Designing a minibinder against a bacterial 2'-5' RNA ligase family protein

The target is a 2'-5' RNA ligase family protein from Bacteria, and the sequence shown may be one domain of it.

Target sequence: MQYSQKYSLVGFLEHQPKGFEYNMSDWPLHMTFADVFAIDRNSTDIDEKMENVLRSQHAVLVKPKHQAKLGDTTVILVEKTDELVELHTMVVDLLEQNGAIFNTPAFTREGFLPHCTIQKSGMLQKDVVIDELALVDMFPNSDWRQRKILATFKLGG

Starting binder, a 78-residue minibinder and the first template: QLSADDRLFADIFLRYARKDKDTSPQARRAYEVYTSLVAAGNLRIAAEFVRQFLGAMASGSPNPDGDFDFDAFLRKHR

Predicted starting complex, target first:
């Protein structure tokens, strides 16, 4: 599996435009819905398939719980609602149906741990609605320190 | 004294490690480290191991082979 074809699917707490590039240390606040995975994006038409599936999904409410330490990072845990679990499961199902291989299966399906990592820009402090998911290139231009938003997918509700 | 978070993270970790210990060298080593710490009564260190391991696995590293430095962790917590 080639590192240059690694992605994640996230919901940013504030809109970020397609094409935005940033350093991994400068992540905007986000919640991950599908953790790092490899997929053949070109041959699977995954962008179109994801757009079609997500168009029929409601926007989701992200409710902060409390802060927790995970190694060198601190996260705000998010209430694991049925709506978040359903959205997570649906996107993972679609990705796996199209041959995706996840780096960290422990965070997929039953191990889904909704959280928002504390970033330089702040932290999740109040309920937020996520109405758009973004496909992020985890290795743009063969640079593991950079991230790039390749596509965005509006949720229907 | 383990927190509710420590129990949650241990549950997530054990689900991963038990499933993959027979097919992944990293999962097997992680399971062995965890169970050895628990068997020795080092419950706080086992909980910290889980947090560091899950944090490393969630970092978004492009390397799927697992780069957790078990020896460094164990040296630090001796």
């Amino acid at each position: 599996m080639q590192y240059s074809q690694k992605y994640s699917l996230v919901g940013f707490l504030e809109h970020q435009p397609k094409g935005f590039e940033y350093n991994m240390s400068d992540w905007p606040l986000h919640m991950t819905f599908a953790d790092v995975f490899a997929i053949d994006r070109n041959s699977t038409d995954i962008d179109e398939k994801m757009e079609n599936v997500l168009r029929s999904q409601h926007a989701v409410l992200v409710k902060p719980k409390h802060q927790a330490k995970l190694g060198d990072t601190t996260v705000i845990l998010v209430e694991k609602t049925d709506e978040l679990v359903e959205l997570h499961t649906m996107v993972v199902d679609l990705l796996e149906q199209n041959g995706a291989i996840f780096n960290t299966p422990a965070f997929t399906r039953e191990g889904f741990l909704p959280h928002c990592t504390i970033q330089k820009s702040g932290m999740l402090q109040k309920d937020v609605v996520i109405d758009e998911l973004a496909l992020v290139d985890m290795f743009p231009n063969s640079d593991w320190r950079q991230r790039k938003i390749l596509a965005t997918f509006k949720l229907g509700g | 004294q383990l927190s509710a978070d420590d129990r949650l993270f241990a549950d997530i970790f054990l689900r991963y490690a038990r499933k993959d210990k027979d097919t992944s060298p990293q999962a097997r080593r992680a399971y062995e480290v965890y169970t050895s710490l628990v068997a020795a009564g080092n419950l706080r260190i086992a909980a910290e191991f889980v947090r560091q391991f899950l944090g490393a696995m969630a970092s978004g590293s492009p390397n799927p082979d697992g780069d957790f430095d078990f020896d460094a962790f164990l040296r630090k917590h001796r």

The structures here are models, and each effect on binding is a computed judgement, based on how a structure prediction model scored the interface, not a measurement.

The first step put methionine in place of Gly55, on the binder's third helix. Computed binding stayed level, so the template kept its glycine. Gly55 had made only slight contact with the target's Leu70. The methionine reached further, lying against Leu70 and Thr73, and the binder's Asp65 formed a salt bridge with the target's Lys6, while Pro64 let go of the target's Tyr3. The added greasy contact probably brought little because it came at the cost of contact elsewhere.

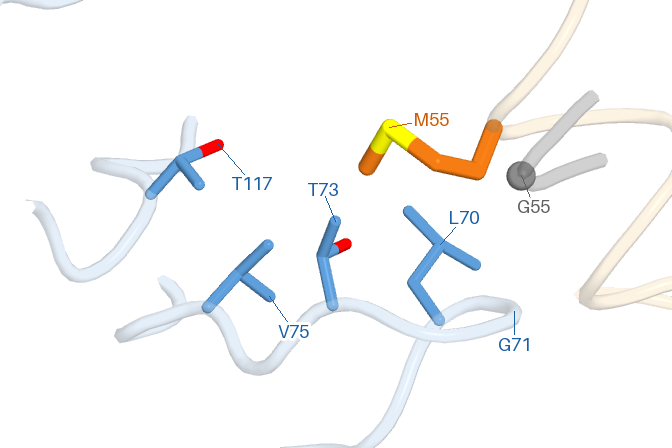
Close-up of methionine (orange) in place of the binder's Gly55 (gray), with the target's Leu70, Gly71, Thr73, Val75 and Thr117 in blue. The close-ups each come from a single predicted structure, whose polar contacts are dashed; a bond that most other predictions lack is treated as absent in the text.

The second step made two substitutions together: tyrosine in place of Asp5, on the first helix, and glutamate in place of Gln52, on the third. Computed binding went down by a large margin, and neither was kept. In the template, Asp5 hydrogen-bonded to the target's His66 and lay against it, while Gln52 rested on the target's Gly71. The model gave no pose firm enough to show what the new side chains did. Tyrosine lacks aspartate's negative charge, which may matter beside a histidine, but this step can't separate the two changes.

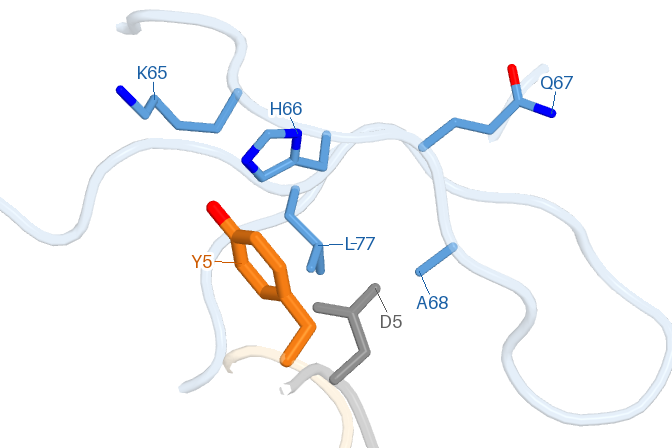
Close-up of tyrosine in place of the binder's Asp5, with the target's Lys65, His66, Gln67, Ala68 and Leu77.

Next came leucine in place of Phe9, on the first helix. There was no real change in computed binding, and phenylalanine stayed in the template. Phe9 had sat against the target's Ala68, Leu70 and Leu113, a greasy patch. Leucine touched that patch only lightly, and the pose shifted. Arg51 of the binder then lay against the target's Lys69, and Gln52 hydrogen-bonded to its Asp72. Leucine is smaller but still greasy, which may be why the loss of contact was tolerated.

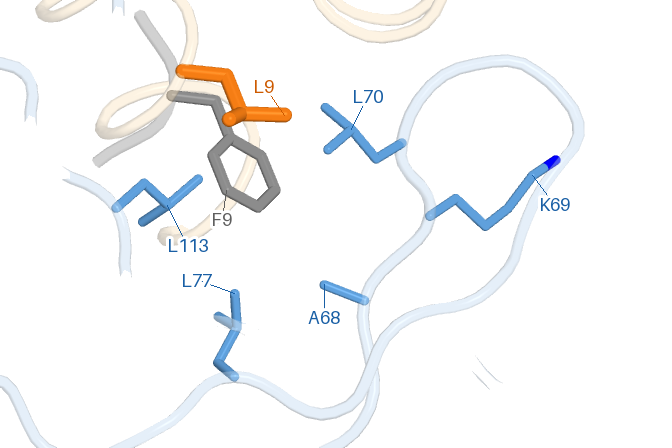
Close-up of leucine in place of the binder's Phe9, with the target's Ala68, Lys69, Leu70, Leu77 and Leu113.

The fourth step paired tryptophan in place of Leu54 with asparagine in place of Met57, both on the third helix. Computed binding went down, and the template was left alone. Leu54 had rested on the target's Phe107, and the tryptophan did too. Met57 had touched the target's Thr104 and also held it through a hydrogen bond from the binder's backbone. Asparagine kept the touch but not that bond. It is also shorter and more polar than methionine, which may have hurt, though the tryptophan can't be cleared of blame.

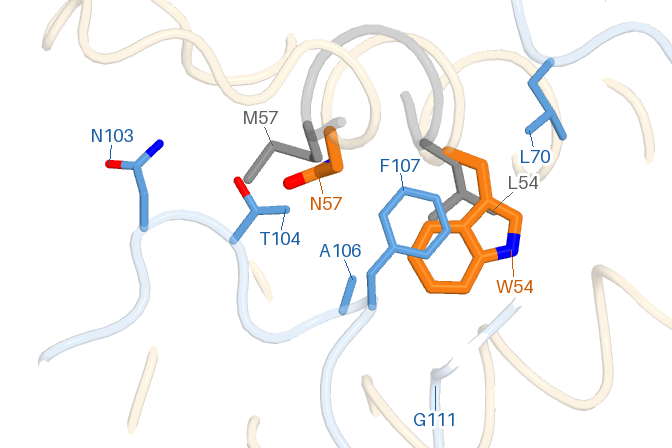
Close-up of tryptophan in place of the binder's Leu54 and asparagine in place of its Met57, with the target's Leu70, Asn103, Thr104, Ala106, Phe107 and Gly111.

In the fifth step, aspartate took the place of Gly60, in the loop after the third helix. Computed binding went up by a large margin, and Asp60 joined the template. Gly60, with no side chain, had only grazed the target's Val36, Met138 and Arg147. The aspartate settled against the target's Trp27, His30 and Thr117 and hydrogen-bonded to Thr117. Nearby, the binder's Ser59 gained hydrogen bonds to the target's Thr32 and, through its backbone, to Asp35. A short, charged side chain probably suits this partly polar spot, where glycine had nothing to offer.

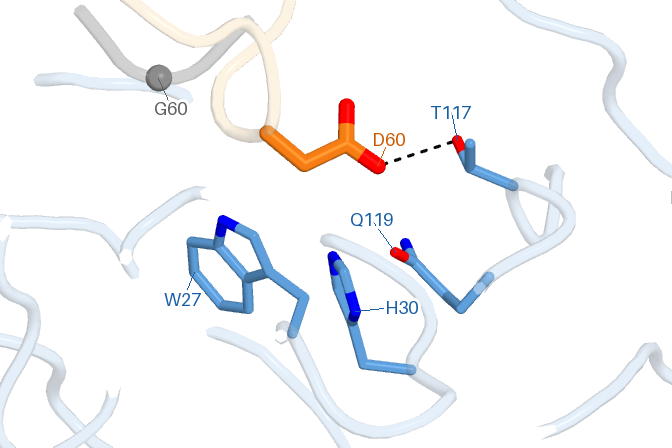
Close-up of aspartate in place of the binder's Gly60, the old binder laid onto the new pose, with the target's Trp27, His30, Thr117 and Gln119.

With Asp60 in place, the sixth step tried tyrosine in place of Arg15, on the first helix. Computed binding went down, so arginine stayed. Arg15 had lain against the target's Glu110. The tyrosine also reached Glu110 and added contact with Ala106, yet the binder's Leu8 lost its place against the target's Leu113, and a backbone hydrogen bond from Pro64 to Asn103 disappeared. One likely factor is charge: arginine is positive beside a negative glutamate, and tyrosine is neutral.

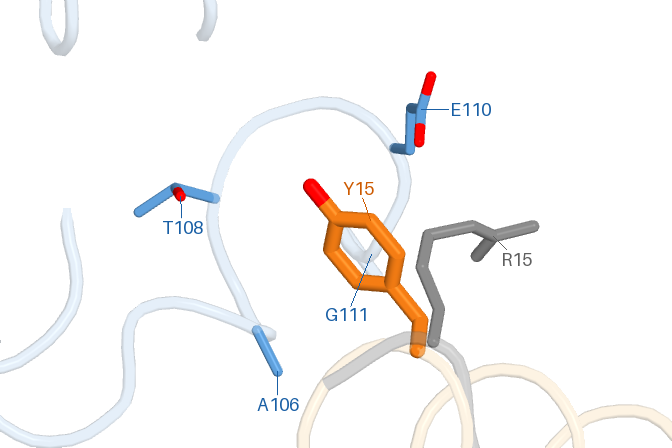
Close-up of tyrosine in place of the binder's Arg15, with the target's Ala106, Thr108, Glu110 and Gly111.

The seventh step returned to glutamate in place of Gln52, this time alone. Computed binding was about the same, and glutamine was retained. Both side chains rested on the target's Gly71, and the only listed loss was the contact between the binder's Leu8 and the target's Leu113. The two residues are close in size, and glycine has no side chain to favor either one, which may explain the tie. It also makes tyrosine at position 5 the likelier culprit in the second step, although the template had changed in between.

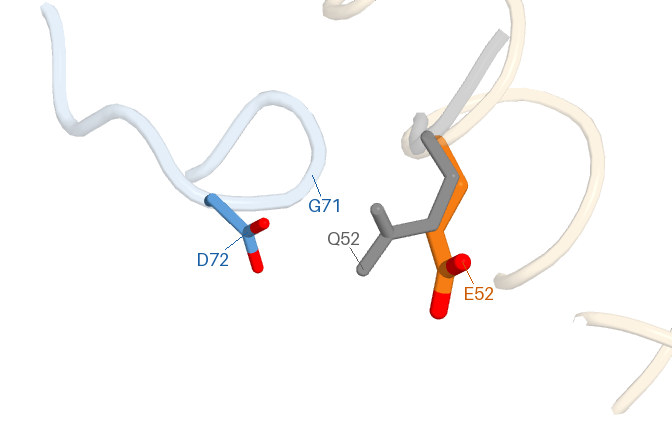
Close-up of glutamate in place of the binder's Gln52, with the target's Gly71 and Asp72.

The eighth step combined valine in place of Leu54 with lysine in place of Asp60. Computed binding fell sharply, and both template residues stayed. Valine kept the contact with the target's Phe107 and added Leu70. The lysine gave up His30 and Thr117, lying instead against Ser8, Trp27, Val36 and Met138 of the target, with a hydrogen bond to Thr32. The pose shifted, and the binder's Leu8, Ile12 and Arg15 each lost a contact. Swapping a short negative side chain for a long positive one is the more drastic change, so it is the likelier cause, but the valine was not tested separately.

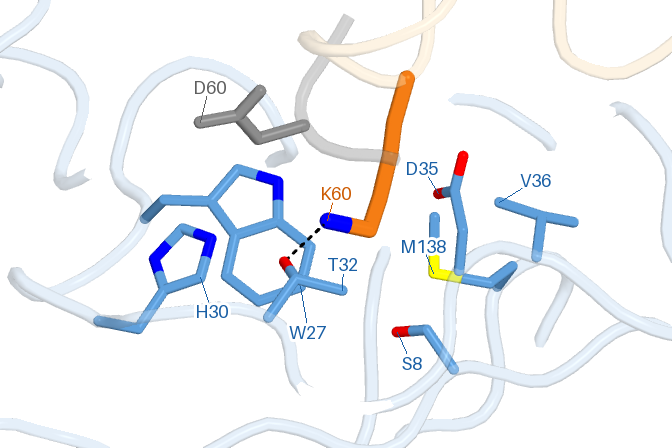
Close-up of lysine in place of the binder's Asp60, with the target's Ser8, Trp27, His30, Thr32, Asp35, Val36 and Met138.

The ninth step placed tyrosine in place of Asp20, near the end of the first helix, and leucine in place of Phe49, on the third. Computed binding went up plainly, and both substitutions entered the template. Asp20 had only skimmed the target's Pro105, whereas the tyrosine lay against it. Position 49 had no steady contact with the target before or after. Elsewhere, the binder's Gln26 and Phe53 both picked up Thr104, and Asp60 added a hydrogen bond to Gln119. An aromatic ring generally sits well on a proline, so Tyr20 is the more visible candidate, but the two changes were never separated.

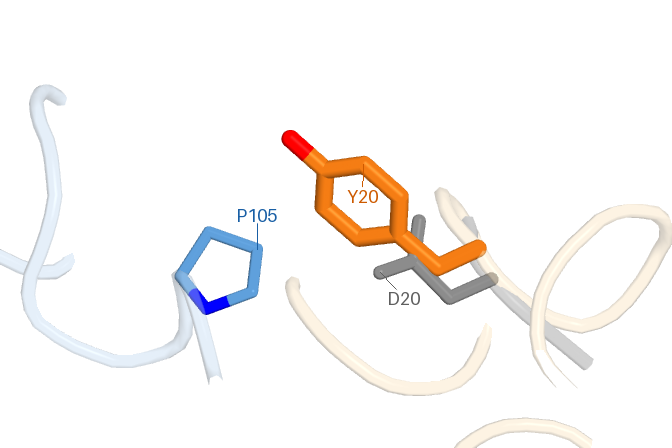
Close-up of tyrosine in place of the binder's Asp20, with the target's Pro105.

On this new template, the tenth step put asparagine in place of Tyr16, one helical turn before Tyr20. Computed binding dropped a long way, and tyrosine stayed. Tyr16 had lain across the target's Thr104, Pro105 and Ala106. The asparagine instead hydrogen-bonded to the target's backbone at Pro105, Ala106 and Gly111, while the binder's Ile12 lost its contact with Phe107. The new hydrogen bonds apparently didn't make up for the loss of a large aromatic surface.

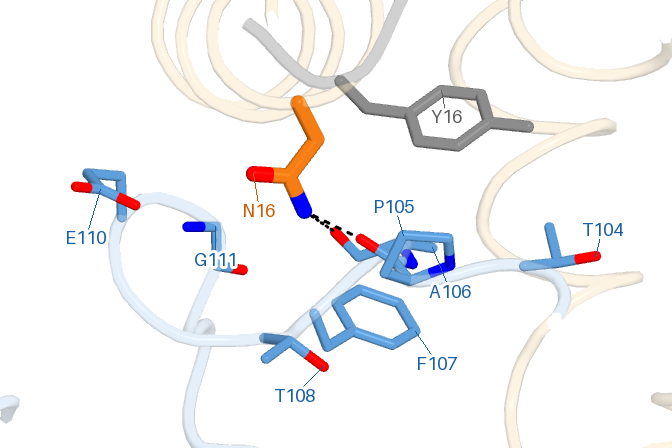
Close-up of asparagine in place of the binder's Tyr16, with the target's Thr104, Pro105, Ala106, Phe107, Thr108, Glu110 and Gly111.

Glutamine in place of Asp65, in the loop near the binder's C-terminal end, was the eleventh step. It left computed binding essentially unchanged, and aspartate was kept. Asp65 had formed a salt bridge with the target's Lys6; the glutamine still lay against that lysine but, being neutral, could not form the bridge. The salt bridge therefore seems to add little in the model.

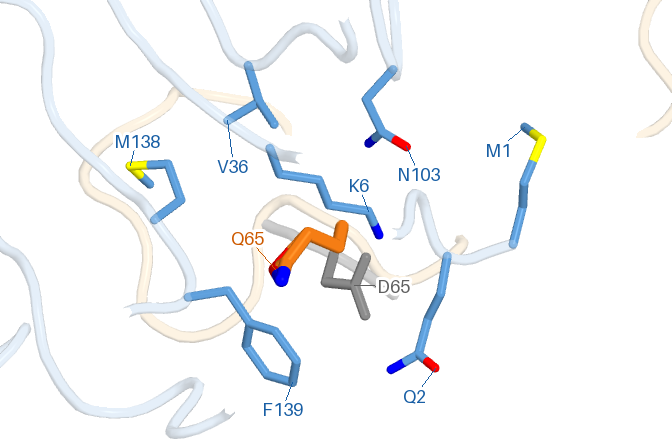
Close-up of glutamine in place of the binder's Asp65, with the target's Met1, Gln2, Lys6, Val36, Asn103, Met138 and Phe139.

The twelfth step removed a side chain, with glycine in place of Ser59, next to Asp60. Computed binding barely moved, and serine remained. The serine's side chain had hydrogen-bonded to the target's Thr32, and that bond was lost. The bond from the backbone of residue 59 to the target's Asp35 survived, since glycine has a backbone too. That may be the more useful of the two, though hydrogen bonds from Gln26 and Asp60 also went missing without a clear penalty.

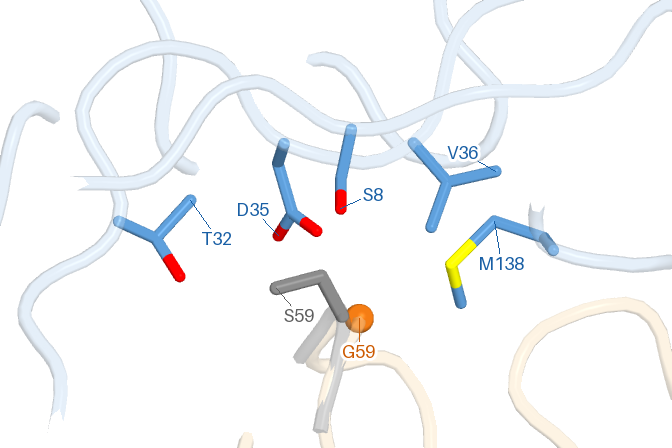
Close-up of glycine in place of the binder's Ser59, with the target's Ser8, Thr32, Asp35, Val36 and Met138.

The thirteenth step joined threonine in place of Asp5 with isoleucine in place of Gly55. Computed binding went far down, and neither was adopted. Threonine only brushed the target's His66, Ala68 and Leu77, and the hydrogen bond to His66 was gone. The isoleucine lay against Leu70, much as methionine had at the same position without harm. Losing the negative charge beside His66 is the likelier problem, in line with the earlier tyrosine, but isoleucine may have contributed.

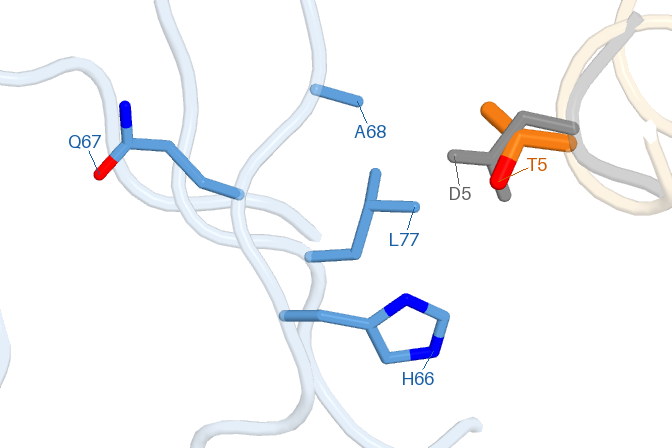
Close-up of threonine in place of the binder's Asp5, with the target's His66, Gln67, Ala68 and Leu77.

The fourteenth step set aspartate in place of Phe9 and leucine in place of Ala58, which begins the loop after the third helix. Computed binding collapsed, and the template was unchanged. Phe9 had by now covered the target's Ala68, Leu70, Leu77 and Leu113. The aspartate made a salt bridge with Lys6 instead, the leucine touched Lys6, Val36 and Met138, and the binder took up a different pose. A charged side chain is a poor match for a greasy patch, which probably weighed most, though the leucine's share is unknown.

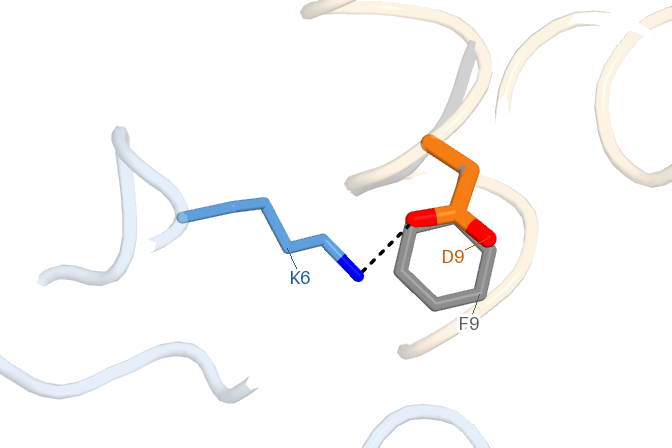
Close-up of aspartate in place of the binder's Phe9, the old binder laid onto the new pose, with the target's Lys6.

The fifteenth step brought tryptophan in place of Phe9 together with serine in place of Asp65. Computed binding again went down heavily, and both were dropped. The tryptophan kept all four of phenylalanine's greasy contacts and gained a hydrogen bond to the backbone of the target's Lys69, while the binder's Arg51 lost its own bond there. Serine gave up the salt bridge to Lys6, but glutamine had done so at no clear cost. The contacts don't account for so large a fall; tryptophan's extra bulk is one possible reason.

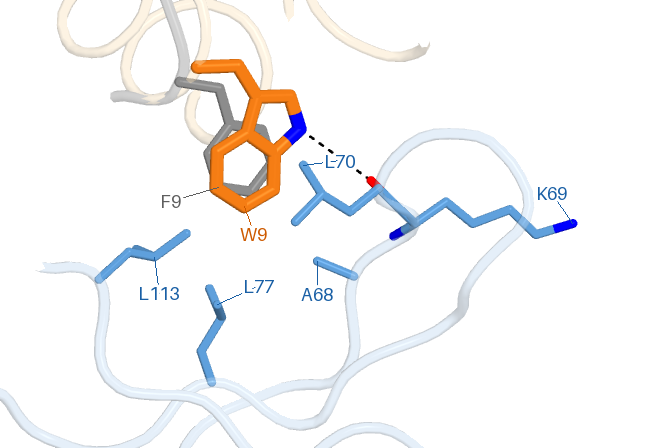
Close-up of tryptophan in place of the binder's Phe9, with the target's Ala68, Lys69, Leu70, Leu77 and Leu113.

The sixteenth step was aspartate in place of Ala58, on its own. Computed binding came out about even, and alanine stayed. The aspartate lay near the target's Asp35, where like charges repel, but it also touched Phe107 and hydrogen-bonded to His115. The binder's Asp60, meanwhile, lost its contacts with Trp27 and His30. These gains and losses may roughly cancel.

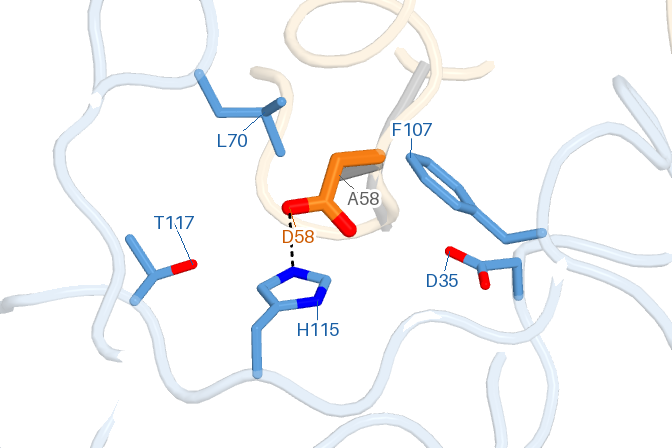
Close-up of aspartate in place of the binder's Ala58, with the target's Asp35, Leu70, Phe107, His115 and Thr117.

The best design overall is the template from the ninth step, which carries aspartate at 60, tyrosine at 20 and leucine at 49. Its computed binding is far above that of the starting binder, and the model is confident of its interface.

Best design: QLSADDRLFADIFLRYARKYKDTSPQARRAYEVYTSLVAAGNLRIAAELVRQFLGAMASDSPNPDGDFDFDAFLRKHR

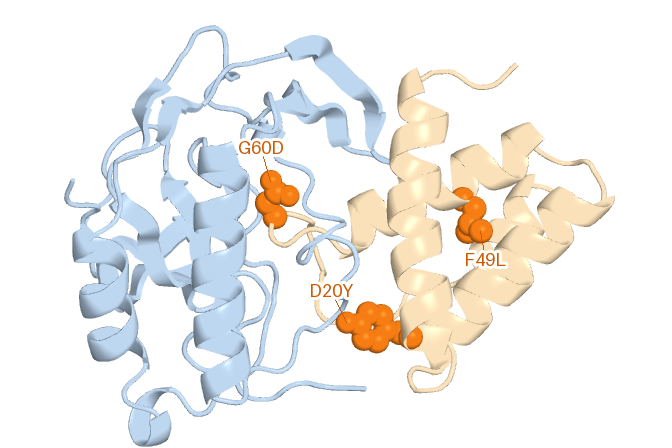
The whole complex, target in pale blue and binder in pale orange, with the side chains that differ from the starting binder shown as orange spheres.

Taken together, the predictions favor a binder whose first helix carries much of the interface. At position 5 they favor aspartate beside the target's His66; both replacements came with large predicted losses, each alongside a second change. Position 9 wants a greasy side chain of moderate size against Ala68, Leu70, Leu77 and Leu113. Phenylalanine served and leucine held level on the first template, while aspartate and tryptophan are best avoided, with the caution that each was tried with a partner. Position 16 wants a broad aromatic, and asparagine there was costly by itself. Tyrosine at 20, over Pro105, looks helpful but arrived with leucine at 49. Arginine at 15, near Glu110, is predicted to be better than tyrosine.

In the loop, position 60 is the clearest gain: a short acidic side chain among Trp27, His30, Thr117 and Gln119, with lysine a poor prospect. On the third helix, greasy residues at 54 and 57 are the safer choice near Phe107 and Thr104, though no change at either was tested alone. Positions 52, 58, 59 and 65 each tolerated a single substitution, and 55 accepted methionine, so they offer room for other needs but little expected gain from the changes tried. Above all, the predictions warn against trading a well-placed greasy or aromatic contact for new polar bonds.